The target is the REDY-like protein HapK, from Gammaproteobacteria.

Target sequence: MDSVIVLFNLKEGADPAEYQAWARSRDLVEVNRLPSVENFRVLRCVGLLGGTDAPPYQYAEVIDLNSMEKFGEDIQSDTVGQLAAEFGQFADSPIFIHCQDL

Starting antibody Fv, numbered sequentially along each chain: VH: QVQLQQSGPRLVRPSQTLSLTCAISGDSISSRKYTWSWIRQSPSRGLEWLGRTGYLTGWQNDYAVSVKSRITVNPDTSRNQFTLQLNSVTPEDTALYYCARASYKSHALDIWGQGTLVTVSS VL: QSALTQPASVSGSPGQSITISCTGTSSGFLIFQKISWYQQHPDKAPKVLLYETSKRPSGVSSRFSGSKSGNTASLTISGLQAEDQADYHCSSSFFMQGPVFGGGTKLTVL

In silico complex, binder last:
Amino acid sequence: MDSVIVLFNLKEGADPAEYQAWARSRDLVEVNRLPSVENFRVLRCVGLLGGTDAPPYQYAEVIDLNSMEKFGEDIQSDTVGQLAAEFGQFADSPIFIHCQDL
Amino acid sequence: QVQLQQSGPRLVRPSQTLSLTCAISGDSISSRKYTWSWIRQSPSRGLEWLGRTGYLTGWQNDYAVSVKSRITVNPDTSRNQFTLQLNSVTPEDTALYYCARASYKSHALDIWGQGTLVTVSS
Amino acid sequence: QSALTQPASVSGSPGQSITISCTGTSSGFLIFQKISWYQQHPDKAPKVLLYETSKRPSGVSSRFSGSKSGNTASLTISGLQAEDQADYHCSSSFFMQGPVFGGGTKLTVL
């Protein structure tokens, strides 16, 4: 199974409560409706298990895909384009990582 | 008809700041449909996107990792223009610089400025 | 190193069709990318020919077509004409990230 991991911090000045409300009402709803998406989770990083330093990223997303090719098509839609623009107002230079199950 | 007109000095000394301006006519820099980019071109590196500014629900800036520590792109809504500032330049920043408009949906760079050849010479 | 590879040059005769390739240097790179193609005549700014892999802006001839299969995007120019002699650049962009450009292809019309 293919997955996409997204790691990011919020932009300076962004309100975490606004981001989380948006993520619950828009991101989690719309991405989980895509035919190519098996499951989508947005995770708030709470802390390191082995230390007291802040985690390197405030948030992580896990997007489990039933089809990479179909996901590439689904994200070209106007709906996902608008969602991406909204996400881009909160997220600072997010890192997108393509992963596969071992 | 949308046009982008560039201006700025063509010679900059090493360690100084390269500053260019792109004036927009026929469209608004505050358009929610478009973002406004700087791209440069050199024989050794080809076309290289540097950064952009755009207005959706508020002003946002994005920069290429390679220049992120040195670059600023500023919108000026009163003059309907945007600027490039690239700090601490070296001769490797010598290039033909373009401003360009991009659709935020398609990402197409559909309107380009005329280009400004900037030489960084010690 | 660019994330996109193009042939340095291609050539064709008037009336022929030619294809310019644009391949991701990493496997699967283009699966998620929006692909654009730009034409650049000498001493001129680039001009968009295609966006979203195969869509033509208003005013661009239907002789220009595009496709993507796996990790390779292709620009095809049919009915080749002398004025098609130019440099051609592919670009890819992902989500809200900035575009990455290929090295460009010089097309010579013989």
């Amino acid at each position: 199974m293919d997955s996409v991991i997204v790691l990011f911090n919020l932009k300076e000045g962004a309100d975490p409560a606004e981001y989380q409300a948006w993520a619950r009402s828009r991101d989690l709803v719309e991405v989980n409706r895509l035919p190519s998406v098996e499951n989508f989770r947005v995770l708030r990083c709470v802390g390191l298990l082995g230390g007291t330093d802040a985690p390197p990223y405030q948030y992580a997303e896990v997007i489990d895909l039933n089809s990479m090719e179909k996901f590439g098509e689904d994200i070209q839609s106007d709906t996902v384009g608008q969602l991406a623009a909204e996400f881009g107002q909160f997220a600072d230079s997010p890192i997108f990582i393509h992963c596969q199950d071992l | 008809q949308v046009q982008l007109q560039q201006s700025g000095p063509r010679l900059v000394r090493p360690s100084q700041t390269l500053s260019l301006t792109c004036a927009i006519s026929g469209d608004s820099i505050s358009s929610r449909k478009y973002t406004w980019s700087w791209i440069r071109q050199s024989p050794s590196r080809g076309l290289e996107w540097l950064g952009r500014t755009g207005y959706l629900t508020g002003w946002q800036n994005d920069y290429a990792v390679s220049v992120k520590s040195r670059i600023t792109v500023n919108p000026d809504t009163s003059r309907n223009q945007f600027t490039l500032q690239l700090n601490s330049v070296t001769p490797e920043d010598t290039a033909l610089y373009y401003c360009a408009r991009a659709s935020y949906k398609s990402h197409a760079l559909d309107i380009w400025g005329q280009g400004t050849l900037v030489t960084v010479s010690s | 190193q660019s994330a996109l590879t193009q042939p340095a040059s291609v050539s064709g005769s008037p009336g022929q069709s030619i294809t310019i390739s644009c391949t991701g240097t990493s496997s699967g790179f283009l699966i998620f990318q929006k692909i654009s193609w730009y034409q650049q005549h000498p001493d001129k700014a680039p001009k968009v020919l295609l966006y979203e892999t195969s869509k033509r802006p208003s005013g661009v001839s239907s002789r220009f077509s595009g496709s993507k299969s796996g990790n390779t995007a292709s620009l095809t120019i049919s009915g080749l004409q002398a004025e098609d002699q130019a440099d051609y650049h592919c670009s890819s962009s992902f989500f809200m990230q900035g575009p990455v450009f290929g090295g460009g292809t010089k097309l010579t019309v013989l």

All structures and outcomes described here are computed predictions, not experimental measurements.

## Mutant 1: Three neighbours in CDR-H2

Problem: What does VH L56V+T57I+G58L do to the starting design?

Solution: Predicted binding is about the same, so the starting design stays. VH I57 still rests against target Q89 but lacks the threonine hydroxyl and loses the hydrogen bond. VH V56 packs more closely on that glutamine, which may compensate.

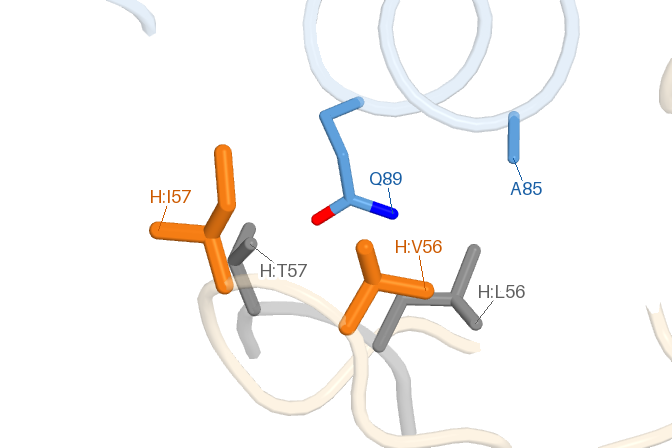
VH L56V+T57I beside target A85 and Q89, with old side chains gray, new ones orange and target residues blue. Here and below, any dashes link polar atoms that lie close in one sampled model; the text goes by what most predictions agree on, which may be fewer bonds.

## Mutant 2: Leucine for phenylalanine

Problem: How does VL F95L, in CDR-L3, fare?

Solution: It is expected to be a far stronger binder and becomes the best design so far. Leucine keeps the contacts with target A84 and F96 and adds target I75. A smaller, flexible side chain probably fits this hydrophobic patch better than a ring.

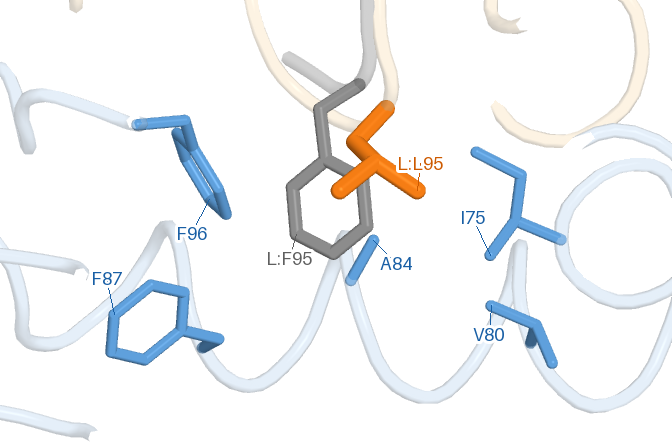
VL F95L among target I75, A84 and F96.

## Mutant 3: Two VL phenylalanines

Problem: With VL L95 in place, what follows from VL F32G+F94M?

Solution: The mutant comes out far behind in the prediction. VL F32 covers target M68, F71, G72 and I75, a helical surface that glycine has no side chain to fill. VL M94 keeps target I75 but loses target F96. Either loss could matter.

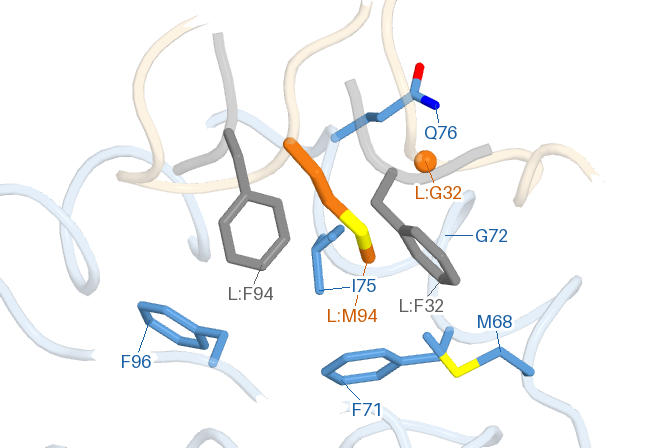
VL F32G+F94M with target M68, F71, I75 and F96.

## Mutant 4: Similar chemistry, different shapes

Problem: What is the effect of VH L56I+K105R with VL M96F?

Solution: The combination is predicted to be harmful. VH I56 holds target A85 but gives up target E86 and Q89, while VL F96 trades target F96 for target P94. VH R105 preserves the salt bridge to target D78, so altered packing is the likelier cause.

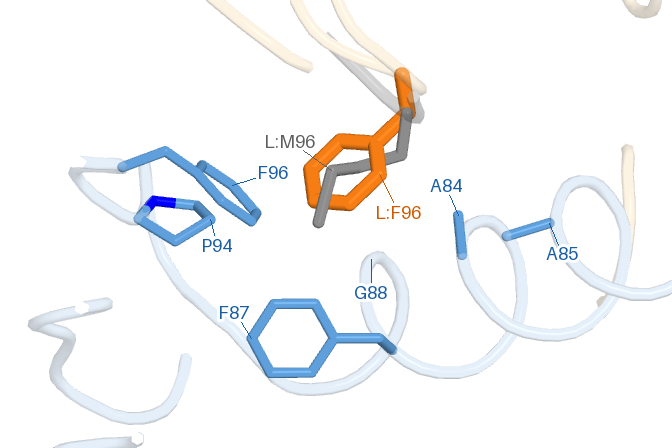
VL M96F near target A84, F87, P94 and F96.

## Mutant 5: CDR-L1 and CDR-L3

Problem: Where does VL I31T+L95I land?

Solution: It is a poorer predicted binder. VL T31 gains contact with target M68, but VL I95 keeps only target I75, losing target A84 and F96. Isoleucine branches nearer the backbone than leucine, which may restrict its fit.

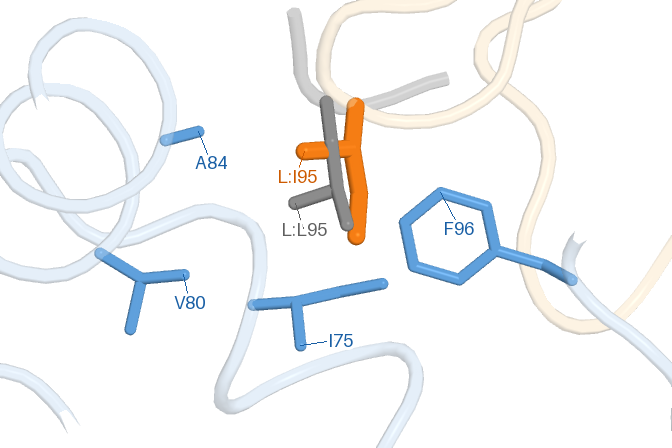
VL L95I with target I75, A84 and F96.

## Mutant 6: Tryptophan in CDR-H2

Problem: What happens when VH N61W accompanies VL L95I?

Solution: This mutant is expected to be a far weaker binder. VH position 61 loses its backbone hydrogen bond to target K11. VL I95 retains only target F96, and neighbouring VL M96 loses target A84 and F96, suggesting a wider disturbance of CDR-L3.

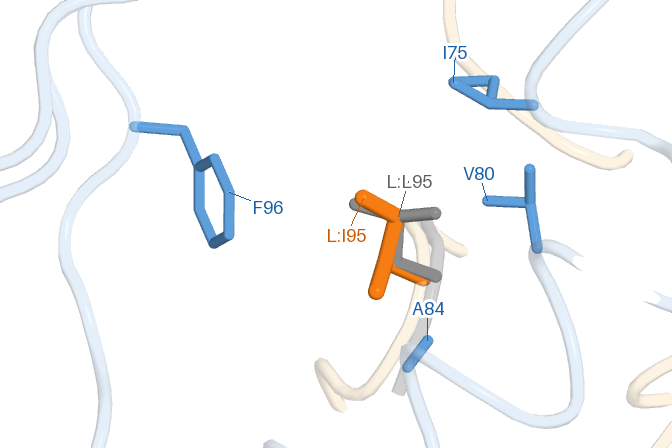
VL L95I beside target I75, V80, A84 and F96.

## Mutant 7: Larger side chains

Problem: How does VH T57F+S103T with VL F94W compare?

Solution: It comes out behind in the prediction. VH F57 lies against target W22, E86, Q89 and F90 but forfeits threonine's hydrogen bonds to target Q89. VL W94 keeps the same partners, while VL L95 loses target I75. The added packing apparently fails to repay these losses.

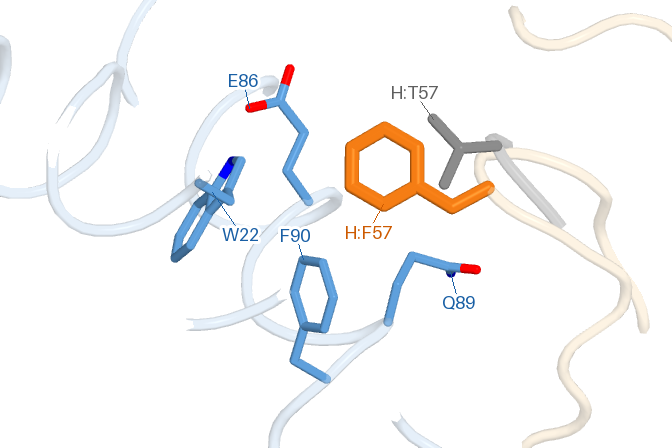
VH T57F with target W22, E86, Q89 and F90.

## Mutant 8: Charges and a ring

Problem: What do VH K33D+G58K and VL Q97F do together?

Solution: They are predicted to be helpful, and all three are carried forward. Where glycine only grazes target Q89, VH K58 packs against it and makes a backbone hydrogen bond. VL F97 exchanges a hydrogen bond to the backbone of target P94 for packing against target P94 and F96. VH position 33 has no stable contact either way. No single mutation can take the credit.

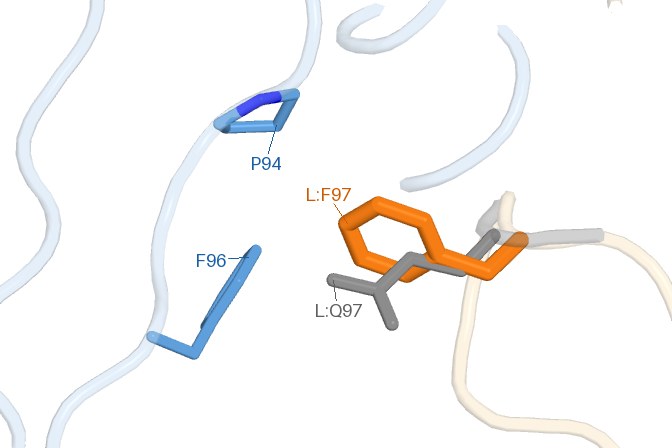
VL Q97F next to target P94 and F96.

## Mutant 9: Arginine and methionine

Problem: On this new background, what does VH K58R with VL F94M do?

Solution: The result is a poorer predicted binder. VH R58 leaves target Q89 to form a salt bridge with target E18, and VL M94 contacts target I75 instead of target F96. The abandoned contacts may be worth more than their replacements.

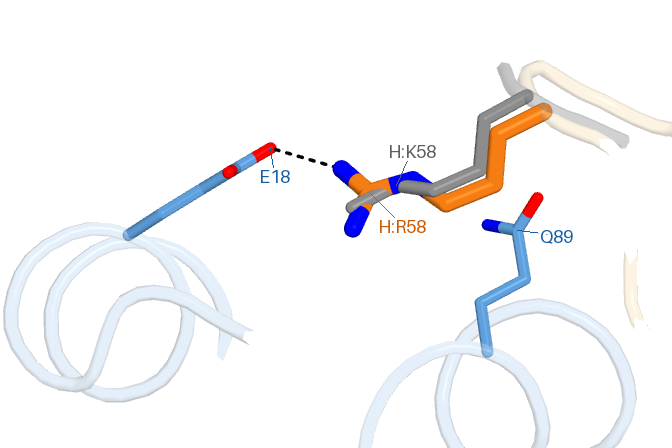
VH K58R with target E18 and Q89.

## Mutant 10: A branch at VL 96

Problem: How does VL M96I fare alone?

Solution: It is predicted to be harmful. Isoleucine keeps target A84 and G88 and adds target P94, but loses target F87 and F96. Methionine's longer, unbranched chain probably reaches those rings more easily.

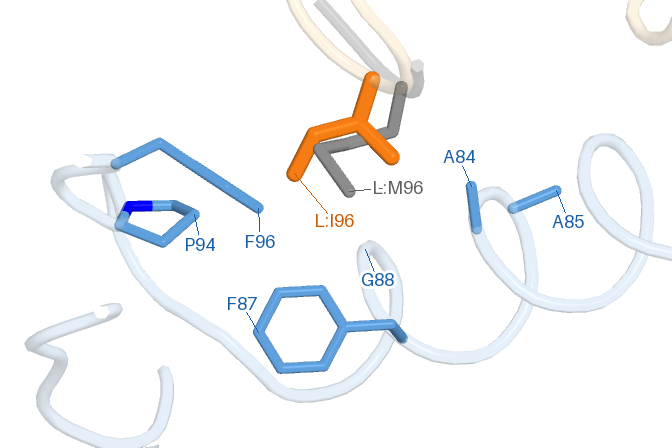
VL M96I among target A84, F87, P94 and F96.

## Mutant 11: Both CDR3 loops

Problem: What comes of VH K105Y with VL L95I?

Solution: The pair is expected to give a weaker binder. VH Y105 settles against target G81 and Q82 but, being uncharged, loses the salt bridge to target D78. VL I95 loses target I75, and the salt bridge between VH D62 and target K11 also disappears.

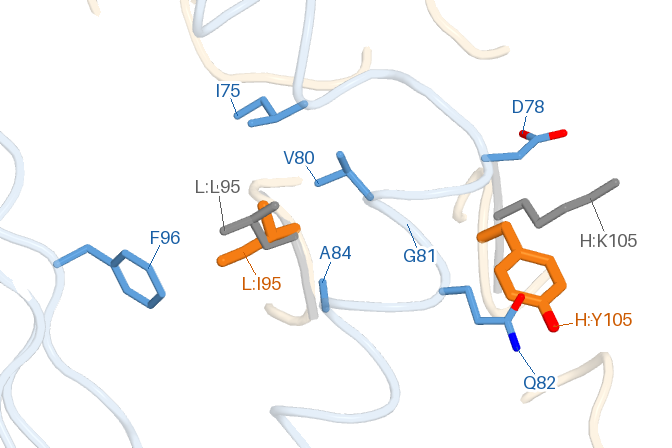
VH K105Y and VL L95I with target I75, D78, Q82 and A84.

## Mutant 12: Polar residues in VH

Problem: How does VH L56K+Y104N change the picture?

Solution: It is a far poorer predicted binder. VH L56 sits against target A85, E86 and Q89, whereas lysine hardly engages this helix. VH N104 loses tyrosine's faint contacts. The damage seems to spread, as VH T57 loses a hydrogen bond to target Q89 and VH D62 its salt bridge to target K11.

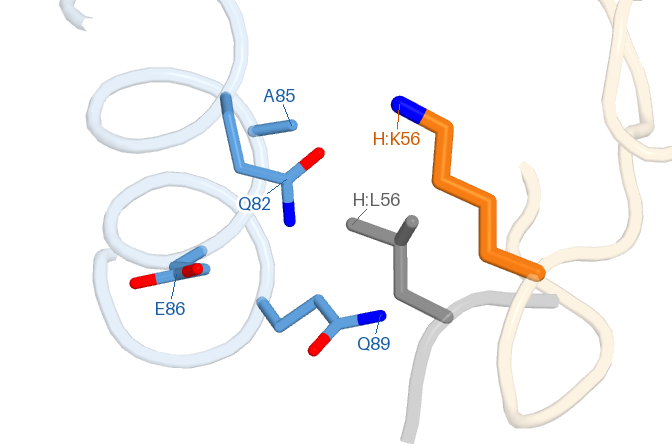
VH L56K beside target A85, E86 and Q89.

## Mutant 13: CDR-L1 and a serine

Problem: What about VH Q60S with VL I31F+Q33D?

Solution: The set is predicted to be harmless but no help, and is not kept. VL F31 covers target M68, F71, G72 and I75 while VL F32 loses the first two, so one ring seems to replace the other. VL D33 meets target Q76, and the shorter VH S60 loses a hydrogen bond to target K11.

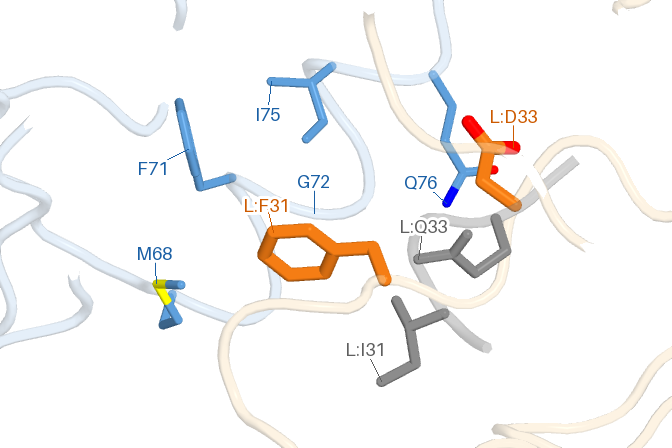
VL I31F+Q33D near target M68, F71, I75 and Q76, with the old binder laid onto the new pose.

## Mutant 14: Leucine and tyrosine

Problem: Where does VH N61L with VL F94Y rank?

Solution: It comes out behind in the prediction. VH L61 makes a backbone hydrogen bond to target K11, but VL Y94 only brushes target F96, and VH Q60 slips off target Q89. Tyrosine's hydroxyl may be awkward in this nonpolar patch.

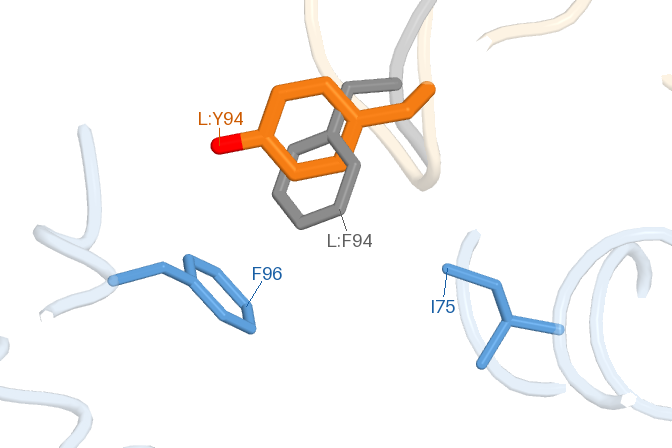
VL F94Y with target I75 and F96.

## Mutant 15: Glutamine out, glutamine in

Problem: What does VH Q60S do alongside VL F97Q, which restores the starting residue?

Solution: The mutant is a better predicted binder, and both mutations are kept. VH S60 gives up a hydrogen bond to target K11 and packing against target Q89, while VL Q97 only skims target P94 and F96. VH N61 gains a backbone hydrogen bond to target K11, but the contact changes are mostly losses and do not explain the result.

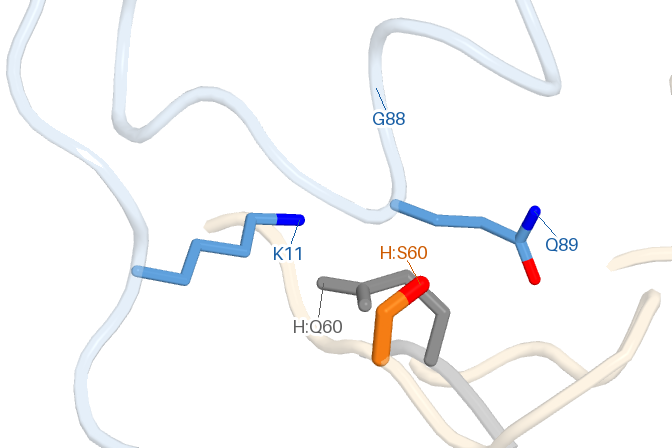
VH Q60S near target K11, G88 and Q89.

## What HapK wants from a binder

Mutant 15 is the best design overall and is expected to be a far stronger binder than the start. It carries VH K33D+G58K+Q60S and VL F95L.

Final sequence: VH: QVQLQQSGPRLVRPSQTLSLTCAISGDSISSRDYTWSWIRQSPSRGLEWLGRTGYLTKWSNDYAVSVKSRITVNPDTSRNQFTLQLNSVTPEDTALYYCARASYKSHALDIWGQGTLVTVSS VL: QSALTQPASVSGSPGQSITISCTGTSSGFLIFQKISWYQQHPDKAPKVLLYETSKRPSGVSSRFSGSKSGNTASLTISGLQAEDQADYHCSSSFLMQGPVFGGGTKLTVL

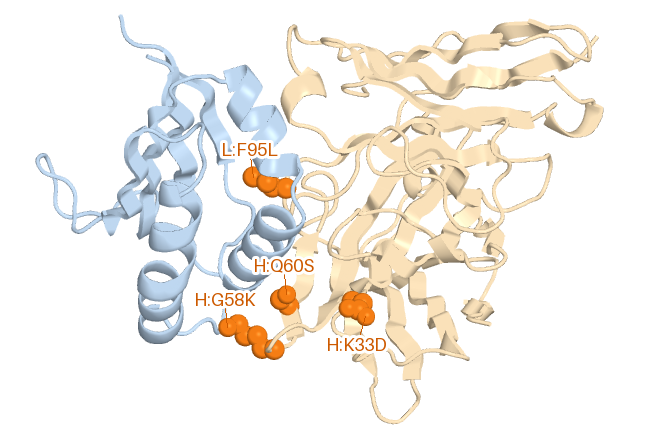
The final complex, with the target pale blue, the binder pale orange and side chains that differ from the start as orange spheres.

The predictions favor well-fitted hydrophobic side chains in CDR-L3, facing target I75, A84, F87 and F96. Single mutations give the clearest evidence: leucine over phenylalanine at VL 95, and methionine over isoleucine at VL 96. Combined mutations also point to phenylalanine at VL 94 and at VL 32, the latter covering target M68, F71 and G72.

In VH, they favor a CDR-H2 gathered around target Q89, with leucine at 56 for packing, threonine at 57 for hydrogen bonds, and lysine at 58, which also reaches target E18 in the final model. Salt bridges from VH D62 to target K11 and VH K68 to target D92 add modelled support, though neither position is varied.

The predictions disfavor isoleucine at VL 95, glycine at VL 32, lysine at VH 56, and methionine, tryptophan or tyrosine at VL 94, although each appears only alongside other mutations. Fit seems to matter more here than bulk.